# Substitutions in a minibinder against nickel-responsive regulator 1

Target, nickel-responsive regulator 1: MTIVSVSIPEEMVDEMDTIQKSMGFSGRSELIRAALRGLIADNREKNGISGEVNALIVATHDQSNEEAVTRLKHSFEDIVKTHLHNKLSRRSCAELFLVQGDGSKITSMASAFQKDEGMRSVKLVIV

Starting binder: GFVTITFDADDDDDGDDPRAARILAGFLEAASFLYSLLRRGEITEAQYRQFMAVVREYFRELAQ

Here is the predicted structure of the unmutated complex.
Amino acid sequence: MTIVSVSIPEEMVDEMDTIQKSMGFSGRSELIRAALRGLIADNREKNGISGEVNALIVATHDQSNEEAVTRLKHSFEDIVKTHLHNKLSRRSCAELFLVQGDGSKITSMASAFQKDEGMRSVKLVIV
Amino acid sequence: GFVTITFDADDDDDGDDPRAARILAGFLEAASFLYSLLRRGEITEAQYRQFMAVVREYFRELAQ
Repeated sequence: MTIVSVSIPEEMVDEMDTIQKSMGFSGRSELIRAALRGLIADNREKNGISGEVNALIVATHDQSNEEAVTRLKHSFEDIVKTHLHNKLSRRSCAELFLVQGDGSKITSMASAFQKDEGMRSVKLVIV
Repeated sequence: GFVTITFDADDDDDGDDPRAARILAGFLEAASFLYSLLRRGEITEAQYRQFMAVVREYFRELAQ
């Protein structure tokens, strides 16, 4: 028996509670254990997933970099299923891409965004 | 604010589903990253809520 305590921001707990009910977990403890098992399994497997891959890419950038984002999106348009763009009041923009397709093309897209000098934060989440 | 959750890390859960676990881990990873952007001021609270609405629906559909 290993008893663990974690502190989680309320906003994130609200999101956890929503998904917990949607996926049929009995409570927060079961949810957290399942999430940890999933994360550990991911870390033990390399990114050699064959077949169709689902992922999301989150990126933030200065408003002046919007044209570069448009060109990058067009280069990977065949894997982009959904794109949400938000303009920030302080000349920053945020992008969310839901992508589906070949895993190597998805990682290439994330890498291309990361390498662009006008990007601030880029995160790839493979599902 | 913060919520403290205490659990037995060794406990064995009924209905263990590796696919559901991977989907859940992805959702929490996405949520954690979006929250970090909010904390750093890279997105607004309104943007956080909008992005999380899309992420919730996406992961709900994957879990079907």

All structures and effects on binding are computed, not measured, and reflect how a structure prediction model judges the interface.

## Thr6Tyr + Phe27Met

Thr6, in the binder's strand, hydrogen-bonds to target Ser5, while Phe27, in its first helix, touches target Glu15 and Ile19. Predicted binding is weaker, and the starting design remains the incumbent. The mutant cannot be placed reliably, so contacts offer no explanation.

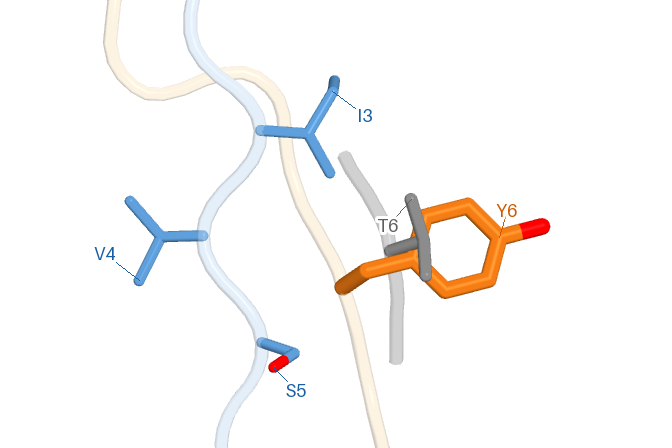
Thr6Tyr near target Ile3, Val4 and Ser5, with the old side chain gray, the new one orange and target residues blue. Dashes in these pictures mark polar contacts in a single prediction; some don't hold up in repeat predictions, and the text doesn't count them.

## Phe2His + Asp13Pro

Strand residue Phe2 lies along target Ser7, Ile8 and Pro9; loop residue Asp13 forms salt bridges with target Arg33 and Arg37. The mutant ranks about level and is not kept. His2 preserves the strand contacts, whereas Pro13 has no steady partner, suggesting that these bridges are dispensable.

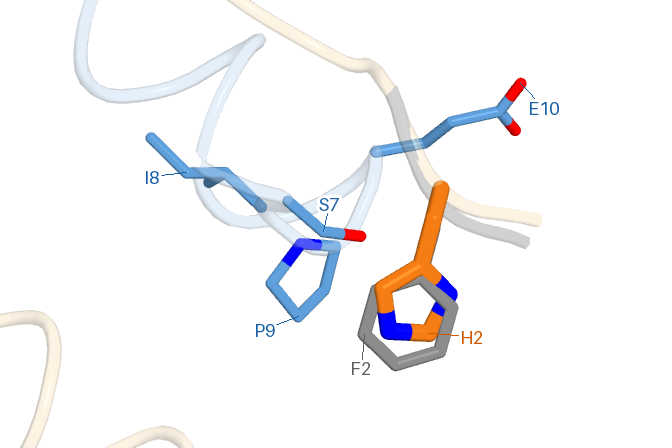
Phe2His beside target Ser7, Ile8 and Pro9.

## Phe7Val + Ala25Leu

Strand residue Phe7 sits among target Val4, Val6, Ser29, Ile32, Arg33 and Leu36; first-helix Ala25 meets target Gly38 and Leu39. The modelled interaction gets weaker. Val7 retains backbone pairing but otherwise reaches only target Ile32 and Arg33, while Leu25 touches target Ala35 and Leu39. Valine may underfill the pocket, although its effect is not isolated.

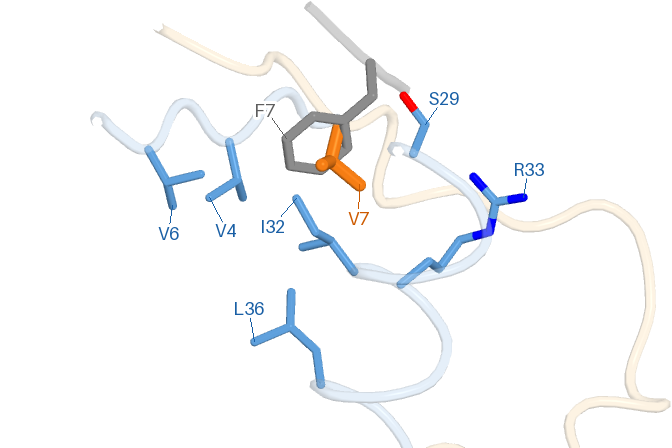
Phe7Val among target Val4, Val6, Ile32 and Leu36.

## Phe7Tyr + Tyr58Phe

Binder Phe7 gains a hydroxyl, and second-helix Tyr58, which hydrogen-bonds to the backbone of target Ala55 and touches target Leu98, loses one. This mutant comes out behind in the prediction. Its placement is uncertain, so any cost of burying or removing a hydroxyl remains conjecture.

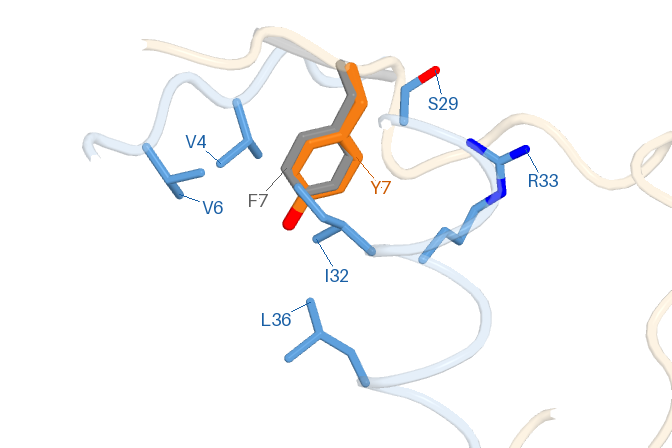
Phe7Tyr with target Val4, Val6, Ile32 and Leu36.

## Asp13Glu + Arg56Lys

Binder Asp13 pairs with target Arg33 and Arg37, and second-helix Arg56 with target Glu15. Predicted binding is essentially unchanged, and the incumbent stays. Lys56 maintains its salt bridge. Glu13 disengages, but binder Asp14 now pairs with target Arg33, perhaps compensating.

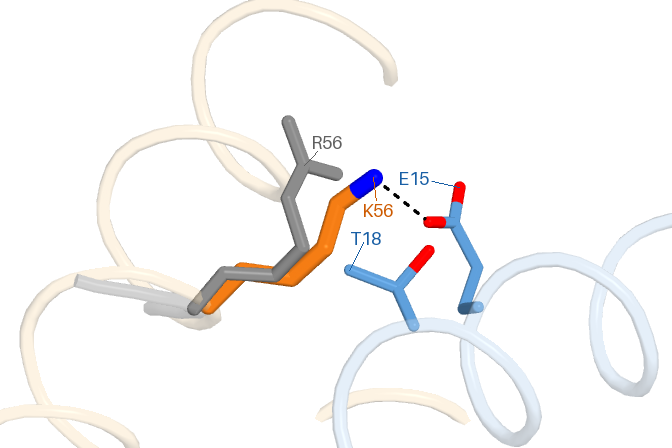
Arg56Lys beside target Glu15 and Thr18.

## Ala21Gln + Leu24Ala

In the first helix, Ala21 grazes target Ala34 and Gly38, while Leu24 contacts target Ile19, Met23, Phe25, Leu31, Ala34 and Ala35. The mutant ranks better and becomes the incumbent. Gln21 rests against target Ala34 and Arg37, and Ala24 retains only the target alanines. Longer reach at 21 or relieved crowding at 24 could be responsible.

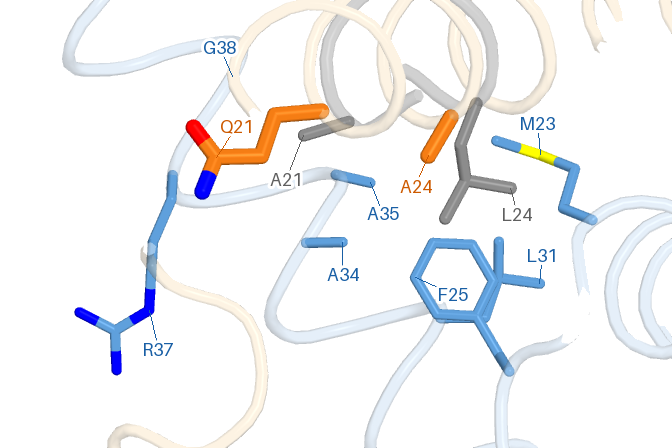
Ala21Gln and Leu24Ala near target Phe25, Ala34, Ala35 and Arg37.

## Phe7Leu + Ala25Phe

Binder Phe7 occupies the pocket around target Ile32, and binder Ala25 touches target Ala35, Gly38 and Leu39. The ranking is about the same, so neither substitution is retained. Leu7 still reaches target Val4, Ser29 and Ile32, while Phe25 adds target Asp42. Leucine may be large enough, or gains may offset losses.

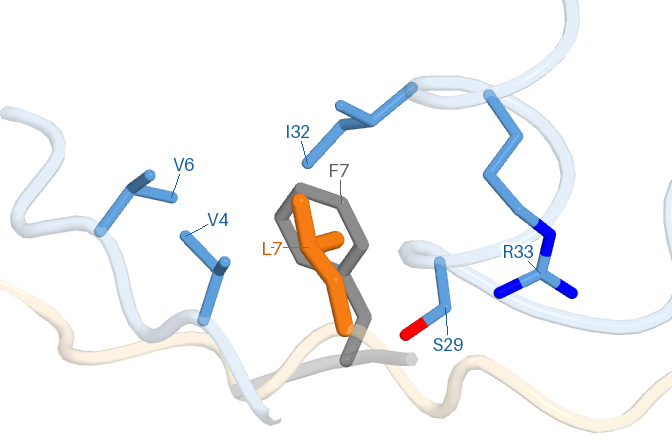
Phe7Leu among target Val4, Ser29 and Ile32.

## Asp11Leu + Arg60Lys

Loop residue Asp11 contacts target Arg33 and Arg37; second-helix Arg60 touches target Ser22. The modelled interaction holds steady, leaving the incumbent in place. Leu11 lies against target Arg33, Leu36 and Arg37, and Lys60 makes only marginal contact. A negative charge at 11 appears unnecessary.

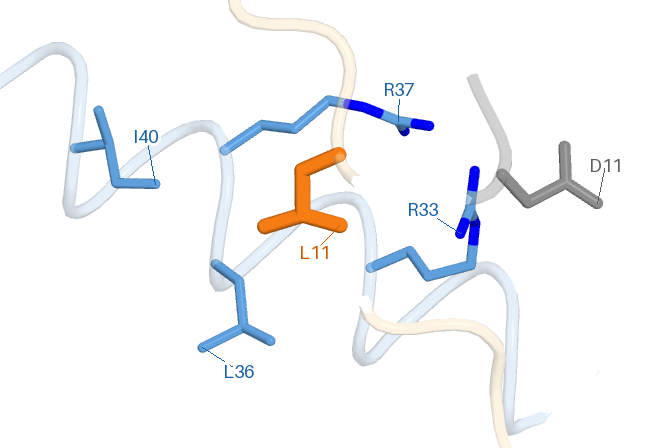
Asp11Leu near target Arg33, Leu36 and Arg37, with the old binder superimposed on the new pose.

## Leu28Tyr + Arg60Glu

First-helix Leu28 meets target Met16 and Ala35, and binder Arg60 meets target Ser22. The mutant roughly ties with the incumbent and is set aside. Tyr28 reaches target Ile8 and Met12 instead, while Glu60 hydrogen-bonds to target Ser22, possibly an even exchange.

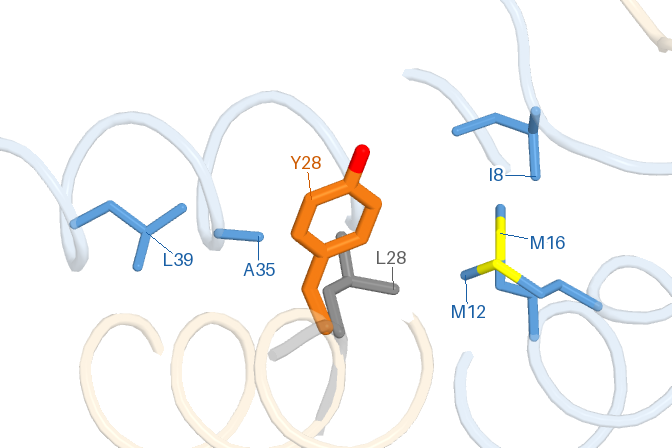
Leu28Tyr among target Ile8, Met12, Met16 and Ala35.

## Phe51Asn + Tyr58Trp

Second-helix Phe51 covers target strand residues Leu84, Asn86, Ala94, Glu95 and Leu96; binder Tyr58 contacts target Ala55, Leu56 and Leu98. Predicted binding is stronger, and both substitutions carry forward. Asn51 hydrogen-bonds to target Asn86, and Trp58 rests on target Leu98. Binder Phe33 now reaches target Thr60, Ala94 and Leu96, perhaps using space vacated at 51, though neither substitution is tested alone.

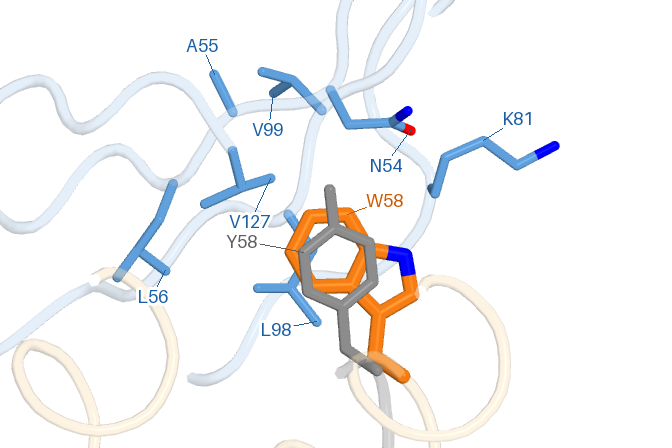
Tyr58Trp near target Ala55, Leu56 and Leu98.

## Gly1Ser + Gln21Leu

The binder's terminal Gly1 shares a backbone hydrogen bond with target Glu10, and its Gln21 touches target Ala34 and Arg37. The mutant ranks worse. Both new residues keep these contacts, leaving no local explanation, but binder Phe33 leaves target Thr60, Ala94 and Leu96, which may contribute.

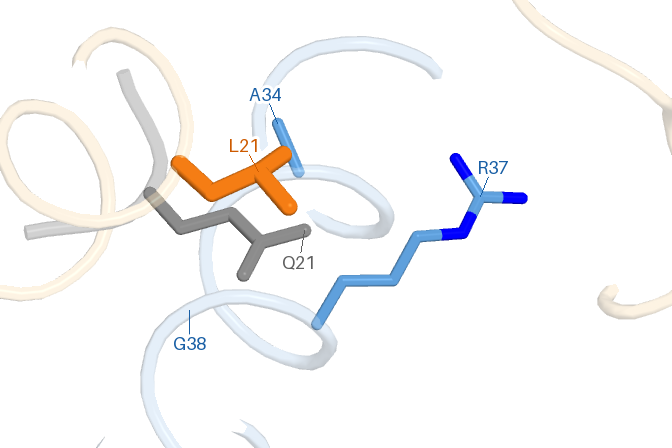
Gln21Leu beside target Ala34, Arg37 and Gly38.

## Thr6Pro + Phe27Tyr

Binder Thr6 hydrogen-bonds to target Ser5, and binder Phe27 lies against target Glu15 and Ile19. The prediction shows no clear change, and the incumbent stands. Neither new residue holds a steady contact; binder Glu29 and Ala30 now touch target Leu56, possibly balancing the losses.

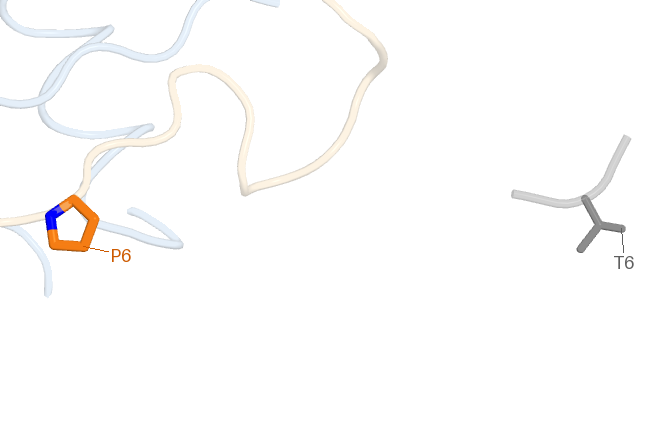
Thr6Pro, with the old binder superimposed on the new pose and no target residue near enough to draw.

## Gly15Ala + Ile23Leu

Loop residue Gly15 has no stable target partner, while first-helix Ile23 touches target Met23. Predicted binding stays similar, and the pair is not adopted. Ala15 remains unengaged and Leu23 only brushes target Met23 and Val127, suggesting that both positions are peripheral.

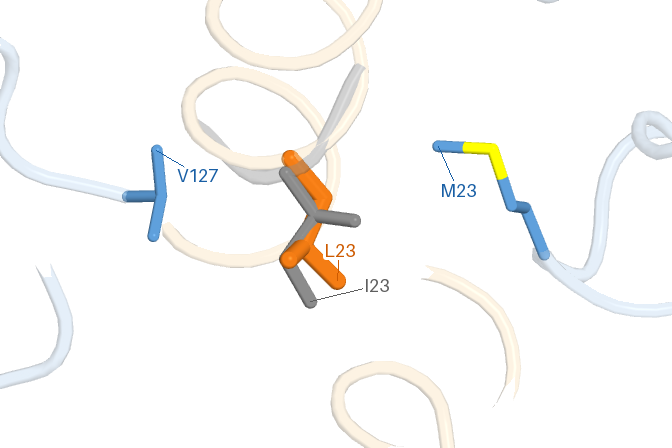
Ile23Leu near target Met23 and Val127.

## Ala20Gln + Glu29Phe + Leu38Arg + Arg39Asp

Along the first helix, Ala20 skims target Met23 and Phe25, Glu29 forms a salt bridge with target Lys123 and touches target Val125, and Leu38 and Arg39 lack steady target contacts. The mutant comes out ahead in the prediction and becomes the incumbent.

Gln20 hydrogen-bonds to the backbone of target Met23, Phe29 lies on target Val58, Lys123 and Val125, and Arg38 pairs with target Glu11. Asp39 stays unengaged. Added polar bonds and better coverage of the target valines probably help, but their shares cannot be separated.

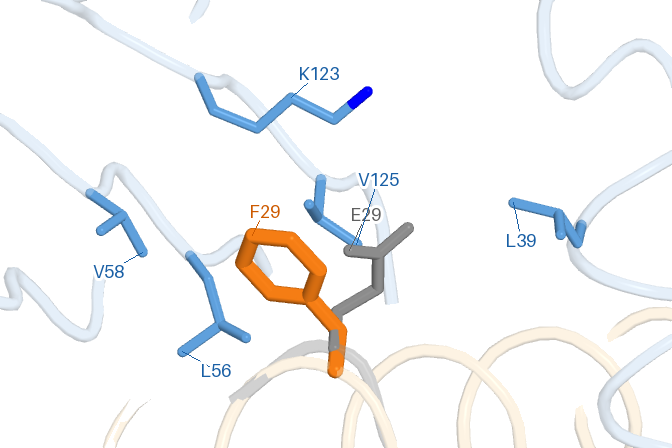
Glu29Phe among target Val58, Lys123 and Val125.

## Leu37Trp + Arg56Tyr

First-helix Leu37 touches target Leu88, while binder Arg56 pairs with target Glu15 and contacts target Thr18. The modelled interaction gets far weaker. Trp37 spreads over target Val58, Leu88, Ala94 and Leu96, and binder Phe33 loses the last two. Tyr56 meets target Thr18 and Ile19 without a salt bridge. Competition between binder aromatics, the lost charge pair, or both could explain the drop.

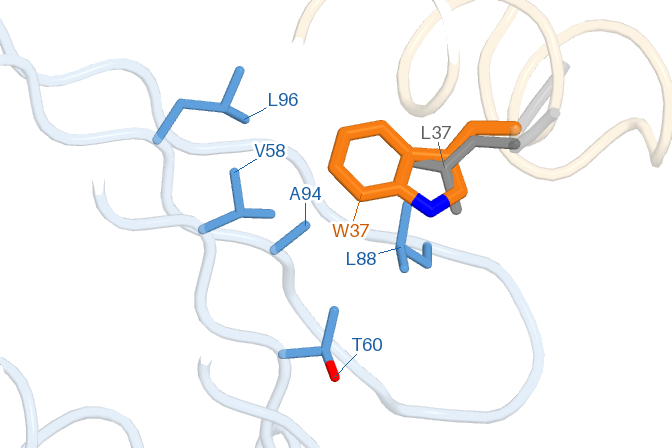
Leu37Trp among target Val58, Leu88, Ala94 and Leu96.

## Thr6Ser + Asp13Gly + Phe29Glu + Trp58Tyr

In the incumbent, Thr6 bonds to target Ser5, Asp13 pairs with target Arg33 and Arg37, Phe29 covers target Val58, Lys123 and Val125, and Trp58 touches target Leu56 and Leu98. Predicted binding is weaker. Ser6 keeps its bond and Gly13 disengages. Glu29 regains its salt bridge but loses target Val58, and Tyr58 loses target Leu56. Since losing the Asp13 bridges is tolerated in other mutants, reduced hydrophobic coverage is a plausible cause.

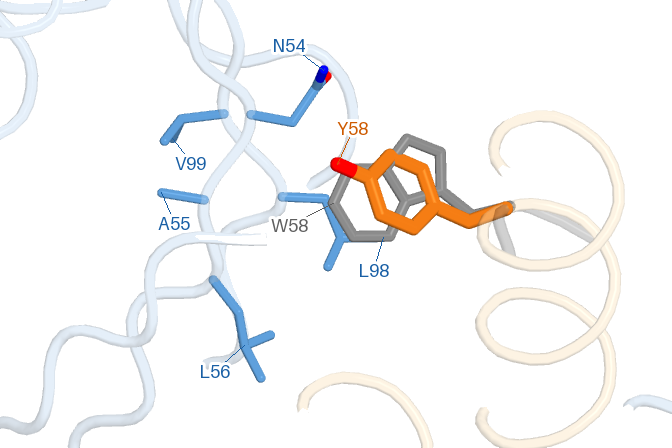
Trp58Tyr near target Leu56 and Leu98.

## Asp8Val + Ala31Phe

Strand residue Asp8 contacts target Met1, Thr2, Ile3 and Arg33; first-helix Ala31 touches target Met12. The mutant ranks alongside the incumbent without replacing it. Val8 keeps only target Met1 and Arg33, while Phe31 adds target Glu15, so the changes may cancel.

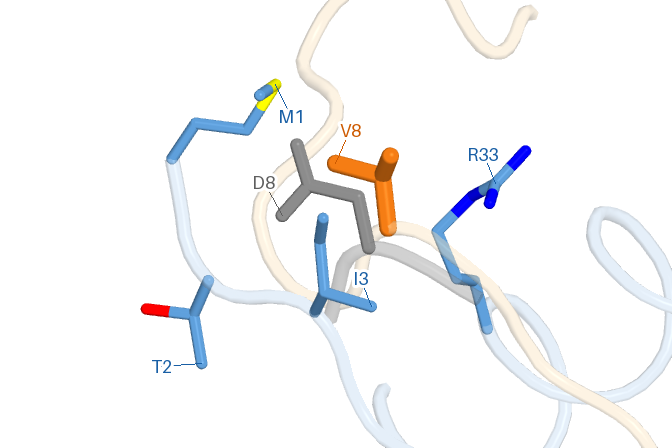
Asp8Val beside target Met1, Thr2, Ile3 and Arg33.

## Asp10Gln + Phe59Arg

Loop residue Asp10 hydrogen-bonds to target Met1 and Thr2, and second-helix Phe59 sits against target Leu56 and Val127. The pair comes out behind in the prediction. Gln10 keeps a bond to target Thr2 but loses those to the target backbone, and Arg59 bonds to the backbone of target Met23 instead of meeting its former nonpolar partners. Either loss could matter.

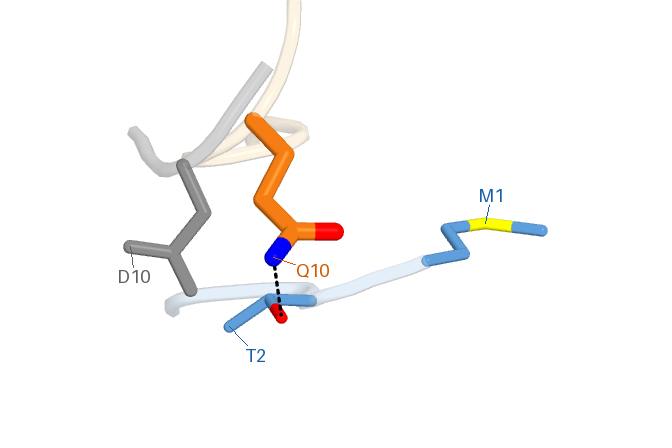
Asp10Gln near target Met1 and Thr2, with the old binder superimposed on the new pose.

## The final design and what the target favors

The overall best design carries Ala20Gln + Ala21Gln + Leu24Ala + Glu29Phe + Leu38Arg + Arg39Asp + Phe51Asn + Tyr58Trp. It ranks far better than the start, and its interface is predicted with confidence.

Final binder: GFVTITFDADDDDDGDDPRQQRIAAGFLFAASFLYSLRDRGEITEAQYRQNMAVVREWFRELAQ

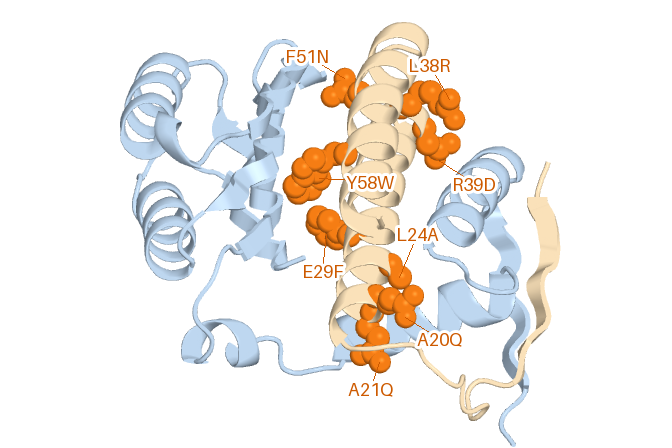
The final complex, with the target pale blue, the binder pale orange and side chains that differ from the start as orange spheres.

The predictions favor a binder whose first residues pair, backbone to backbone, with the target's N-terminal strand, with a sizeable nonpolar side chain such as phenylalanine at 7. Facing the target's helices, they favor glutamines at binder positions 20 and 21 together with alanine at 24, and positive charges at 38 and 56 opposite target Glu11 and Glu15. Over the target's hydrophobic strand surface, they favor aromatics at 29, 33, 58 and 59, with the smaller Leu37 and Asn51 apparently leaving room for binder Phe33.

The charges at binder positions 11, 13 and 60 appear negotiable. The predictions disfavor mutants with valine or tyrosine at 7, leucine at 21, a return to glutamate at 29, a smaller ring at 58 or arginine at 59, and especially tryptophan at 37 combined with loss of the charge at 56. Because every substitution is tested alongside others, these position-by-position preferences remain inferences.